Target, an ATPase from Bacteroidota (possibly a single domain): MSTQNFSYSFSTSKSPEEVYEILINPKNWWIGLHNEIITGKSENVNDEFSFSAGNGAYNSVQKLEEIILNEKIIWEVIESNLTFLKETDEWTGTKISFGISKENDKTKITFTHDGLIPEFECYAGCTGAWSQYLENLDQKLNRQ

Starting binder: SLEEIRKIQDQFIESLENFIENNFGGDDDGGLSDEEKAQILRDATEFLFSMYSSAIQIELREMLQQ

Here is the predicted structure of the unmutated complex.
Amino acid sequence: MSTQNFSYSFSTSKSPEEVYEILINPKNWWIGLHNEIITGKSENVNDEFSFSAGNGAYNSVQKLEEIILNEKIIWEVIESNLTFLKETDEWTGTKISFGISKENDKTKITFTHDGLIPEFECYAGCTGAWSQYLENLDQKLNRQ
Amino acid sequence: SLEEIRKIQDQFIESLENFIENNFGGDDDGGLSDEEKAQILRDATEFLFSMYSSAIQIELREMLQQ
């Protein structure tokens, strides 16, 4: 069975250290489009933060599962309530991650939502929303 | 493709039906009036719509205007 996780990549002239410091705090990138409310912490492994969008239509709780300084950030979705779905907890158990690496003179950022596959009820909407957030992040990191 | 867009339109409608069931389908609706429910549904519809790509939003907008 072929499984394709959602993934999105882009590059920036900012250093891996600068990128990491921005990405580790979801308030820097997971906001500004859908009336989001983010509460909690995302600094140390096992920290938890809550995400809400669409006036409570989308809700999730993420736990910081793994970090490698300036290289990798992985959150596990430990709770979800996606109220447009028949299976409202569809995101639970999936993982949201950033990979940060040098590629030539630039820093490459790869976002992956491990478990978000085309068979999910939310796939078209969720990948659309991810693309919106990531395009905005791309612009933010490349603005002079 | 036209077939992919039609599938997404069907999923959009189903998503709104699920929202209604999940938020208004129980015995306890929190005492909301019909107007309050309608406003919540309008806000949820606008949010769901906004999640899609621009090309898909155009197709969904045409469907909603029918």
């Amino acid at each position: 069975m072929s499984t394709q996780n959602f993934s999105y990549s882009f590059s920036t002239s900012k250093s891996p250290e600068e990128v990491y410091e921005i990405l580790i705090n979801p308030k820097n990138w997971w906001i500004g489009l859908h009336n989001e409310i983010i509460t909690g912490k995302s600094e140390n492994v096992n920290d938890e933060f809550s995400f809400s969008a669409g006036n409570g239509a989308y809700n999730s709780v993420q736990k910081l599962e793994e970090i490698i300084l300036n290289e990798k950030i992985i959150w596990e979705v430990i709770e979800s309530n996606l109220t447009f779905l028949k299976e409202t907890d569809e995101w639970t158990g999936t993982k949201i991650s950033f990979g940060i690496s040098k590629e030539n003179d630039k820093t490459k950022i790869t976002f992956t939502h491990d478990g978000l596959i085309p068979e999910f009820e939310c796939y078209a909407g969720c990948t659309g929303a991810w693309s919106q957030y990531l395009e905005n992040l791309d612009q933010k990191l490349n603005r002079q | 493709s036209l077939e992919e867009i039609r599938k997404i339109q069907d999923q959009f409608i189903e998503s709104l039906e699920n929202f209604i069931e999940n938020n208004f389908g129980g015995d306890d609706d929190g005492g909301l009036s019909d107007e309050e429910k309608a406003q919540i549904l309008r806000d949820a519809t606008e949010f769901l719509f906004s999640m899609y790509s621009s090309a898909i939003q155009i197709e969904l907008r045409e469907m909603l205007q029918q």

The target site combines a helix spanning A124 to E135, strand residues A53, A57 and Y58, and loops bearing H34, N55 and T83 to K86. The binder's first helix lies along the F84 loop, while its second also reaches the strand residues and the target helix. All structures and outcomes here are computed predictions, with no affinity measurements behind them.

## Trial 1

Binder L16 grazes target F84, while binder M51 packs against target G125, C126 and A129. What happens with L16H and M51F?

Prediction: The pair strongly destabilizes the complex. No reliable pose emerges, so contacts cannot tell us whether the polar histidine or the rigid ring is responsible.

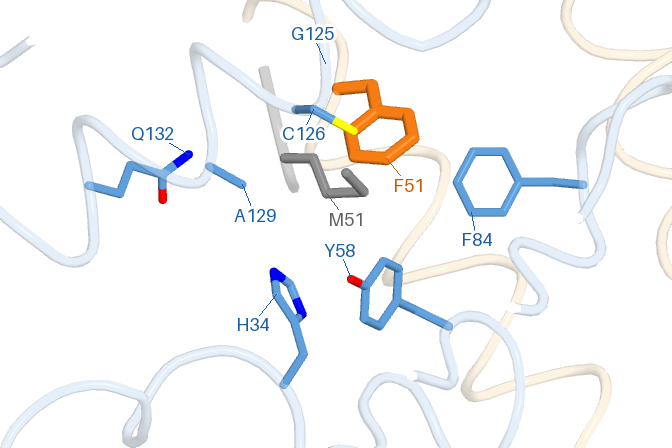
M51F near target G125, C126 and A129, with the old side chain gray, the new one orange and target residues blue. Here and below, any dashes link polar atoms that lie close in one sampled model; the text goes by what most predictions agree on, which may be fewer bonds.

## Trial 2

Binder S15 rests on target F84, and M51 on the target helix. How do S15Y and M51Y fare?

Prediction: They are inferior by the score. Y15 adds a hydrogen bond to target E121's backbone, but Y51 keeps only G125, and binder Y52 loses target A124 and G125. A ring may fit this helix less well than flexible methionine.

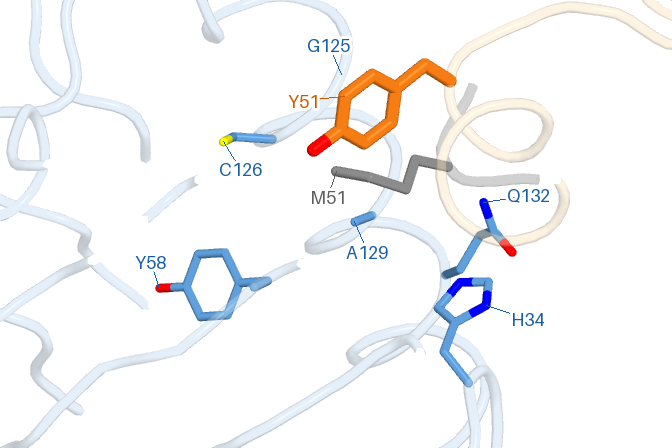
M51Y beside target G125, C126, A129 and Q132.

## Trial 3

Binder F47 sits among target H34, A53, G54, A57, Y58 and F84, and binder L48 also touches F84. What follows from F47Y and L48I?

Prediction: The effect is negative. Both replacements keep the same partners, so contacts explain little. Burying a hydroxyl or branching a side chain near the helical backbone could each be costly.

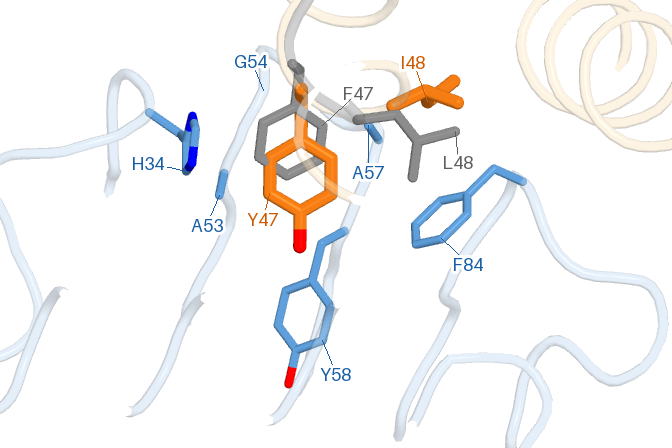
F47Y and L48I with target H34, Y58 and F84.

## Trial 4

Binder S15 lies against target F84. What does S15A do on its own?

Prediction: The score is essentially unchanged, and the starting design remains the baseline. Alanine still touches F84, suggesting that this contact needs no hydroxyl.

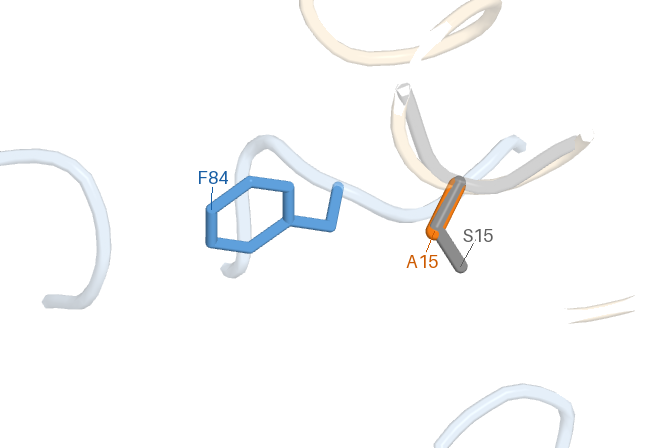
S15A beside target F84.

## Trial 5

Neither I40 nor F49 of the binder holds a steady target contact. Do I40K and F49L matter?

Prediction: The pair is far superior by the score and becomes the baseline. K40 hydrogen-bonds to target N55's backbone, while L49 stays out of contact. Binder N23 gains a bond to target T83, binder D43 meets N55, and binder S50's side-chain bond moves from target H34 to Q132. Lysine's reach suits a loop backbone, but F49L could also help seat the helices, so neither earns sole credit.

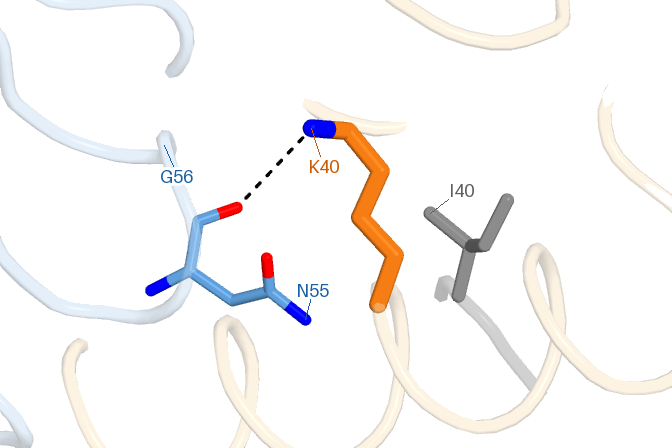
I40K near target N55 and G56.

## Trial 6

Binder Q57 has no lasting target partner. Where does Q57E take us?

Prediction: The effect is about neutral, and the baseline stays. E57 finds no partner either. Binder K40's bond to target N55 disappears, hinting that it is dispensable.

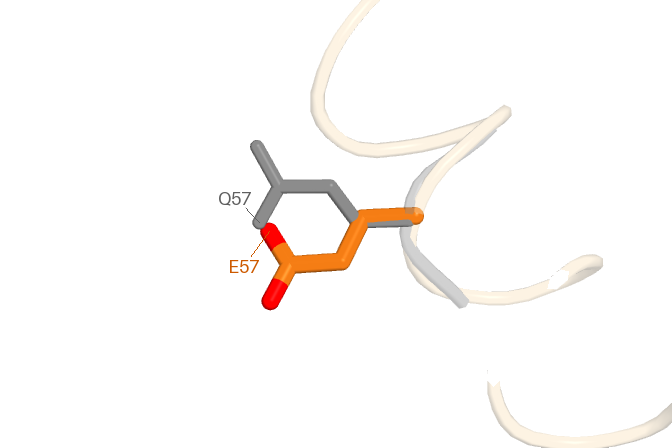
Q57E, with no target residue near enough to draw.

## Trial 7

Binder Y52 packs on target A124 and G125, and binder A55 on A124. What about Y52F with A55K?

Prediction: Together they greatly destabilize the complex. Both positions lose steady contact, and binder S50 and S54 lose hydrogen bonds to target Q132 and G128. Lysine may be too long here, or the tyrosine hydroxyl may help position the ring.

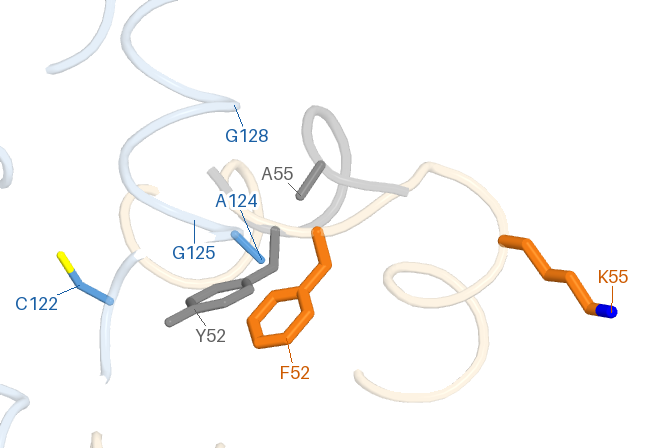
Y52F and A55K near target A124, G125 and G128.

## Trial 8

Binder S15 still touches target F84. How does S15A fare alongside K40 and L49?

Prediction: This time the effect is positive, and A15 joins the baseline. It keeps F84, while binder M51 gains target C126 and binder F47 loses F84. Alanine favors helices and suits an aromatic neighbor, though its neutral result earlier suggests that the benefit depends on context.

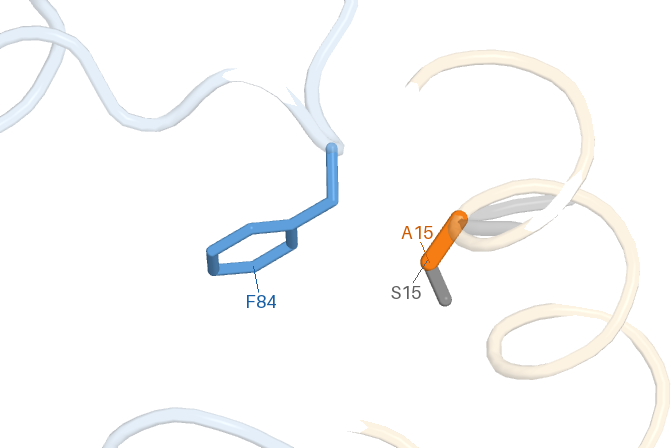
S15A next to target F84.

## Trial 9

Binder M51 now touches target F84, G125, C126 and A129, and binder Y52 touches G125. What comes of M51F and Y52A?

Prediction: The design is far inferior by the score. F51 retains methionine's partners, but A52 loses contact, and binder N22 loses its bond to target L85's backbone. Removing tyrosine's surface may hurt, as may stiffening position 51.

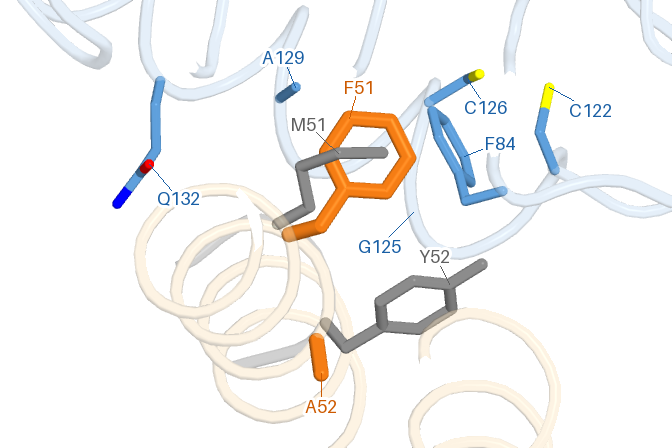
M51F and Y52A near target F84, G125, C126 and A129.

## Trial 10

Binder K40 bonds to target N55, while binder F47 packs among target H34, A53, G54, A57 and Y58. How do K40E and F47M compare?

Prediction: The score hardly moves, and the baseline stands. E40 only brushes N55, while M47 trades A57 for F84. Unless the changes offset each other, the pocket accepts another large nonpolar side chain and lysine is not essential.

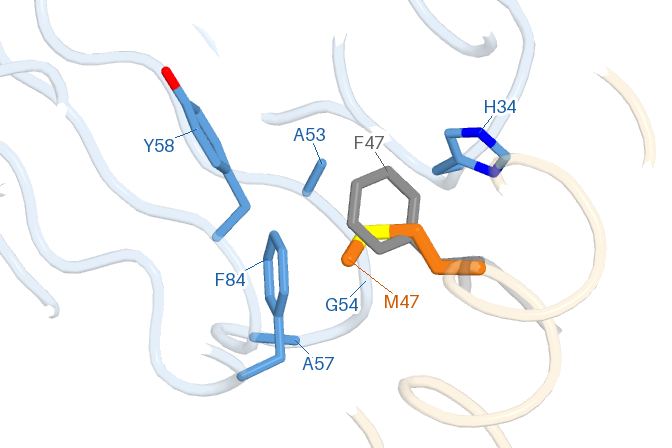
F47M among target H34, A53, G54, Y58 and F84.

## Trial 11

Binder N23 hydrogen-bonds to target T83, and binder I58 skims target T127, G128 and S131. What do N23D and I58Y bring?

Prediction: The effect is strongly negative. D23 loses the bond, Y58 of the binder finds no steady partner, and K40's bond goes too. Aspartate lacks asparagine's side-chain donor, which may matter, though the bulkier tyrosine could also contribute.

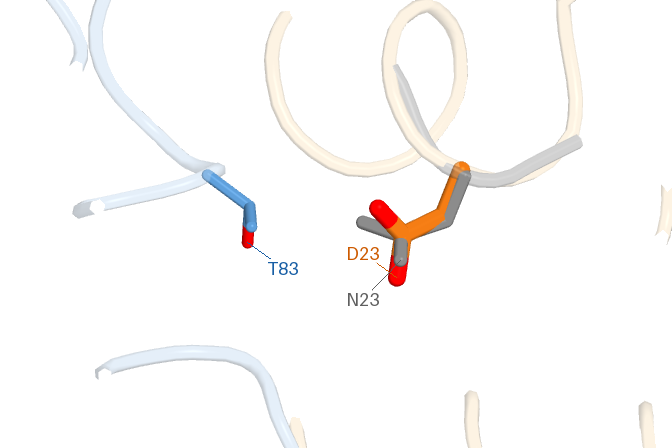
N23D beside target T83.

## Trial 12

Binder F19 packs on target A57 and F84. What is the effect of F19M?

Prediction: This single change sharply destabilizes the complex. M19 keeps F84 but loses A57, binder A15 leaves F84, and bonds to the backbones of target L85 and G128 vanish. The flat ring probably braces the interface in a way methionine cannot.

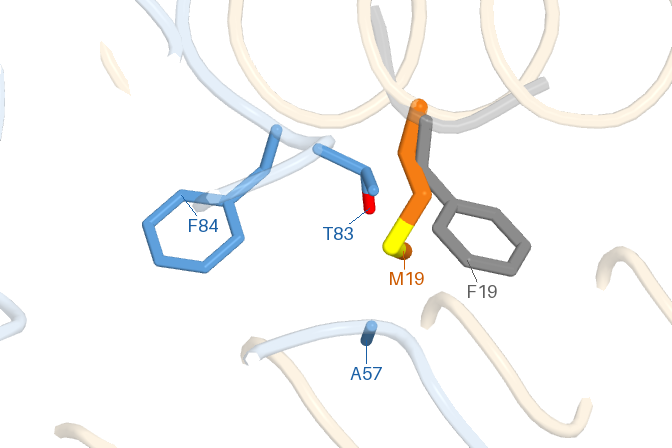
F19M near target A57, T83 and F84.

## Trial 13

Binder Q11 lightly touches target A124, and binder A44 lightly touches target G54 and A57. How do Q11G and A44L turn out?

Prediction: They are much inferior by the score. G11 makes no steady contact. L44 reaches target F84, but binder F19 loses A57, and the N23 and K40 bonds break. Leucine may crowd its neighbors, while glycine may loosen the helix.

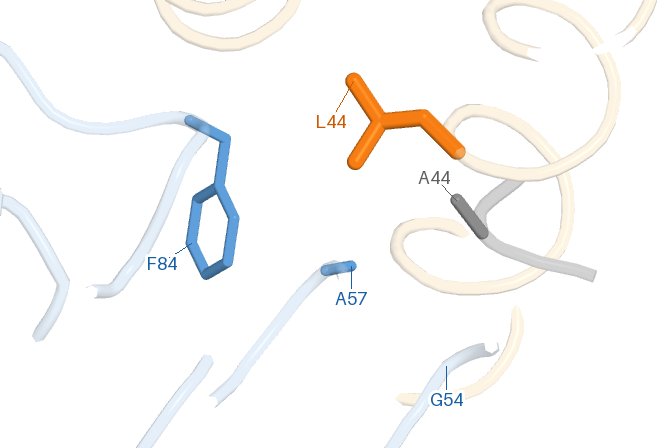
A44L near target G54, A57 and F84.

## Trial 14

Binder N22 hydrogen-bonds to the backbones of target T83 and L85. What happens with N22K?

Prediction: The effect is negative. K22 keeps the L85 bond and packs on target T83 and T88, but both it and binder N23 lose their bonds to T83. A short amide, able to donate and accept, seems better matched to this loop.

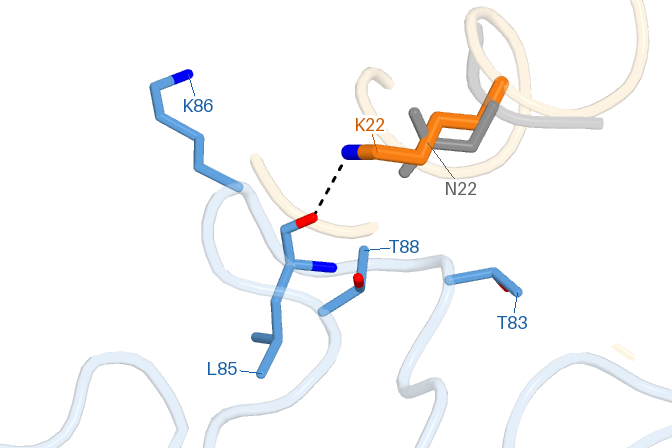
N22K near target T83, L85 and T88.

## Trial 15

Binder A44 just reaches target G54 and A57. What does A44M do alone?

Prediction: It heavily destabilizes the complex. M44 packs on A57 and F84, yet F19 loses A57 and the N23 and K40 bonds break, just as with leucine. The repeated pattern suggests that extra bulk displaces useful contacts.

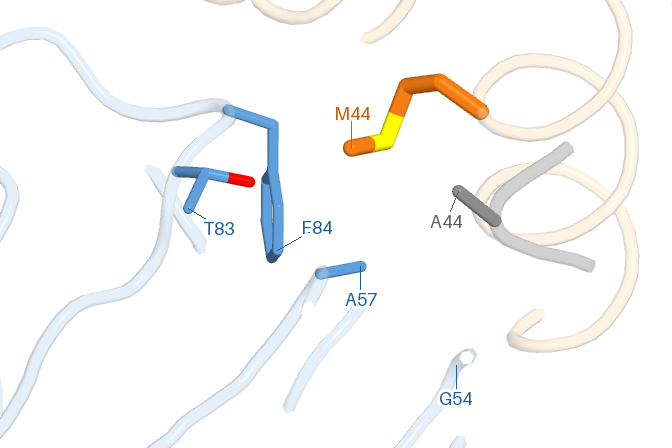
A44M among target G54, A57 and F84.

## Trial 16

Binder N22 bonds to the backbones of target T83 and L85, and binder L48 packs on target F84. How do N22R and L48F fare?

Prediction: The effect is markedly negative. R22 keeps the backbone bonds and F48 adds target A57, but binder F19 loses F84, N18 loses its packing on L85, and N23 loses its T83 bond. Either larger side chain could be crowding its neighbors.

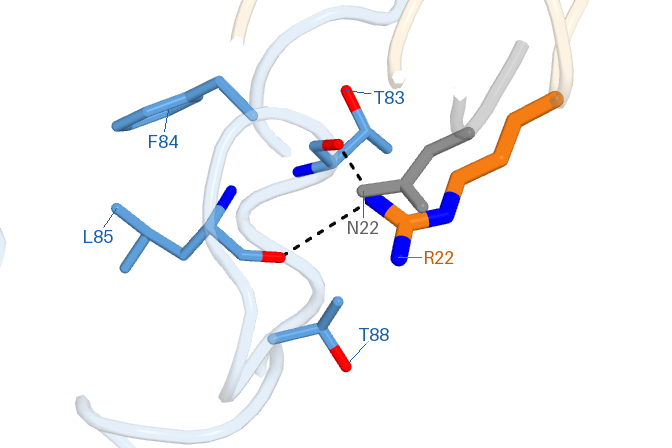
N22R near target T83, F84, L85 and T88.

## What this target wants

The best design, from trial 8, carries S15A, I40K and F49L and is far superior to the start by the score: SLEEIRKIQDQFIEALENFIENNFGGDDDGGLSDEEKAQKLRDATEFLLSMYSSAIQIELREMLQQ

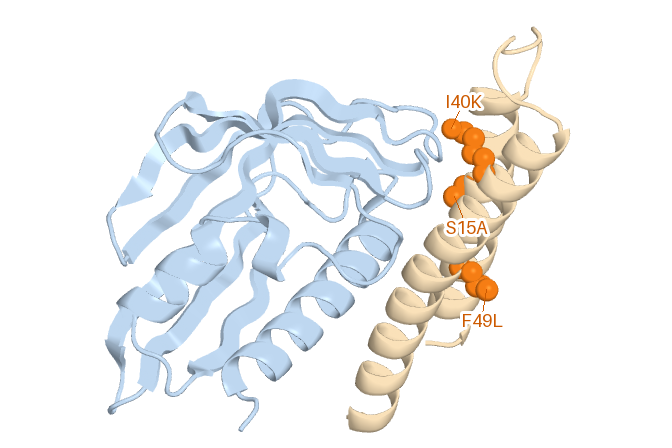
The final complex, with the target pale blue, the binder pale orange and side chains that differ from the start as orange spheres.

The predictions favor a snug nonpolar cluster around target F84: small A15, aromatic F19, and L48 and M51 from the binder's second helix. Binder position 47 suits a large nonpolar side chain by target H34 and Y58, either phenylalanine or possibly methionine. Against the target helix, they favor keeping flexible M51, Y52 and small A55, although these were only changed in pairs.

Around this core, the binder's short amides N18, N22 and N23 hydrogen-bond to the target's T83 to L85 loop. Binder S50 and S54 bond to target Q132 and G128, and binder E14 and R61 form salt bridges with target K86 and E135. K40, which meets target N55, is favored together with L49, though lysine itself appears replaceable.

The predictions argue most clearly against enlarging binder A44, trading F19's ring for methionine, or lengthening N22 into a basic residue, and more tentatively against rings at 51. On this surface, a bulkier side chain often gains a contact at its neighbors' expense.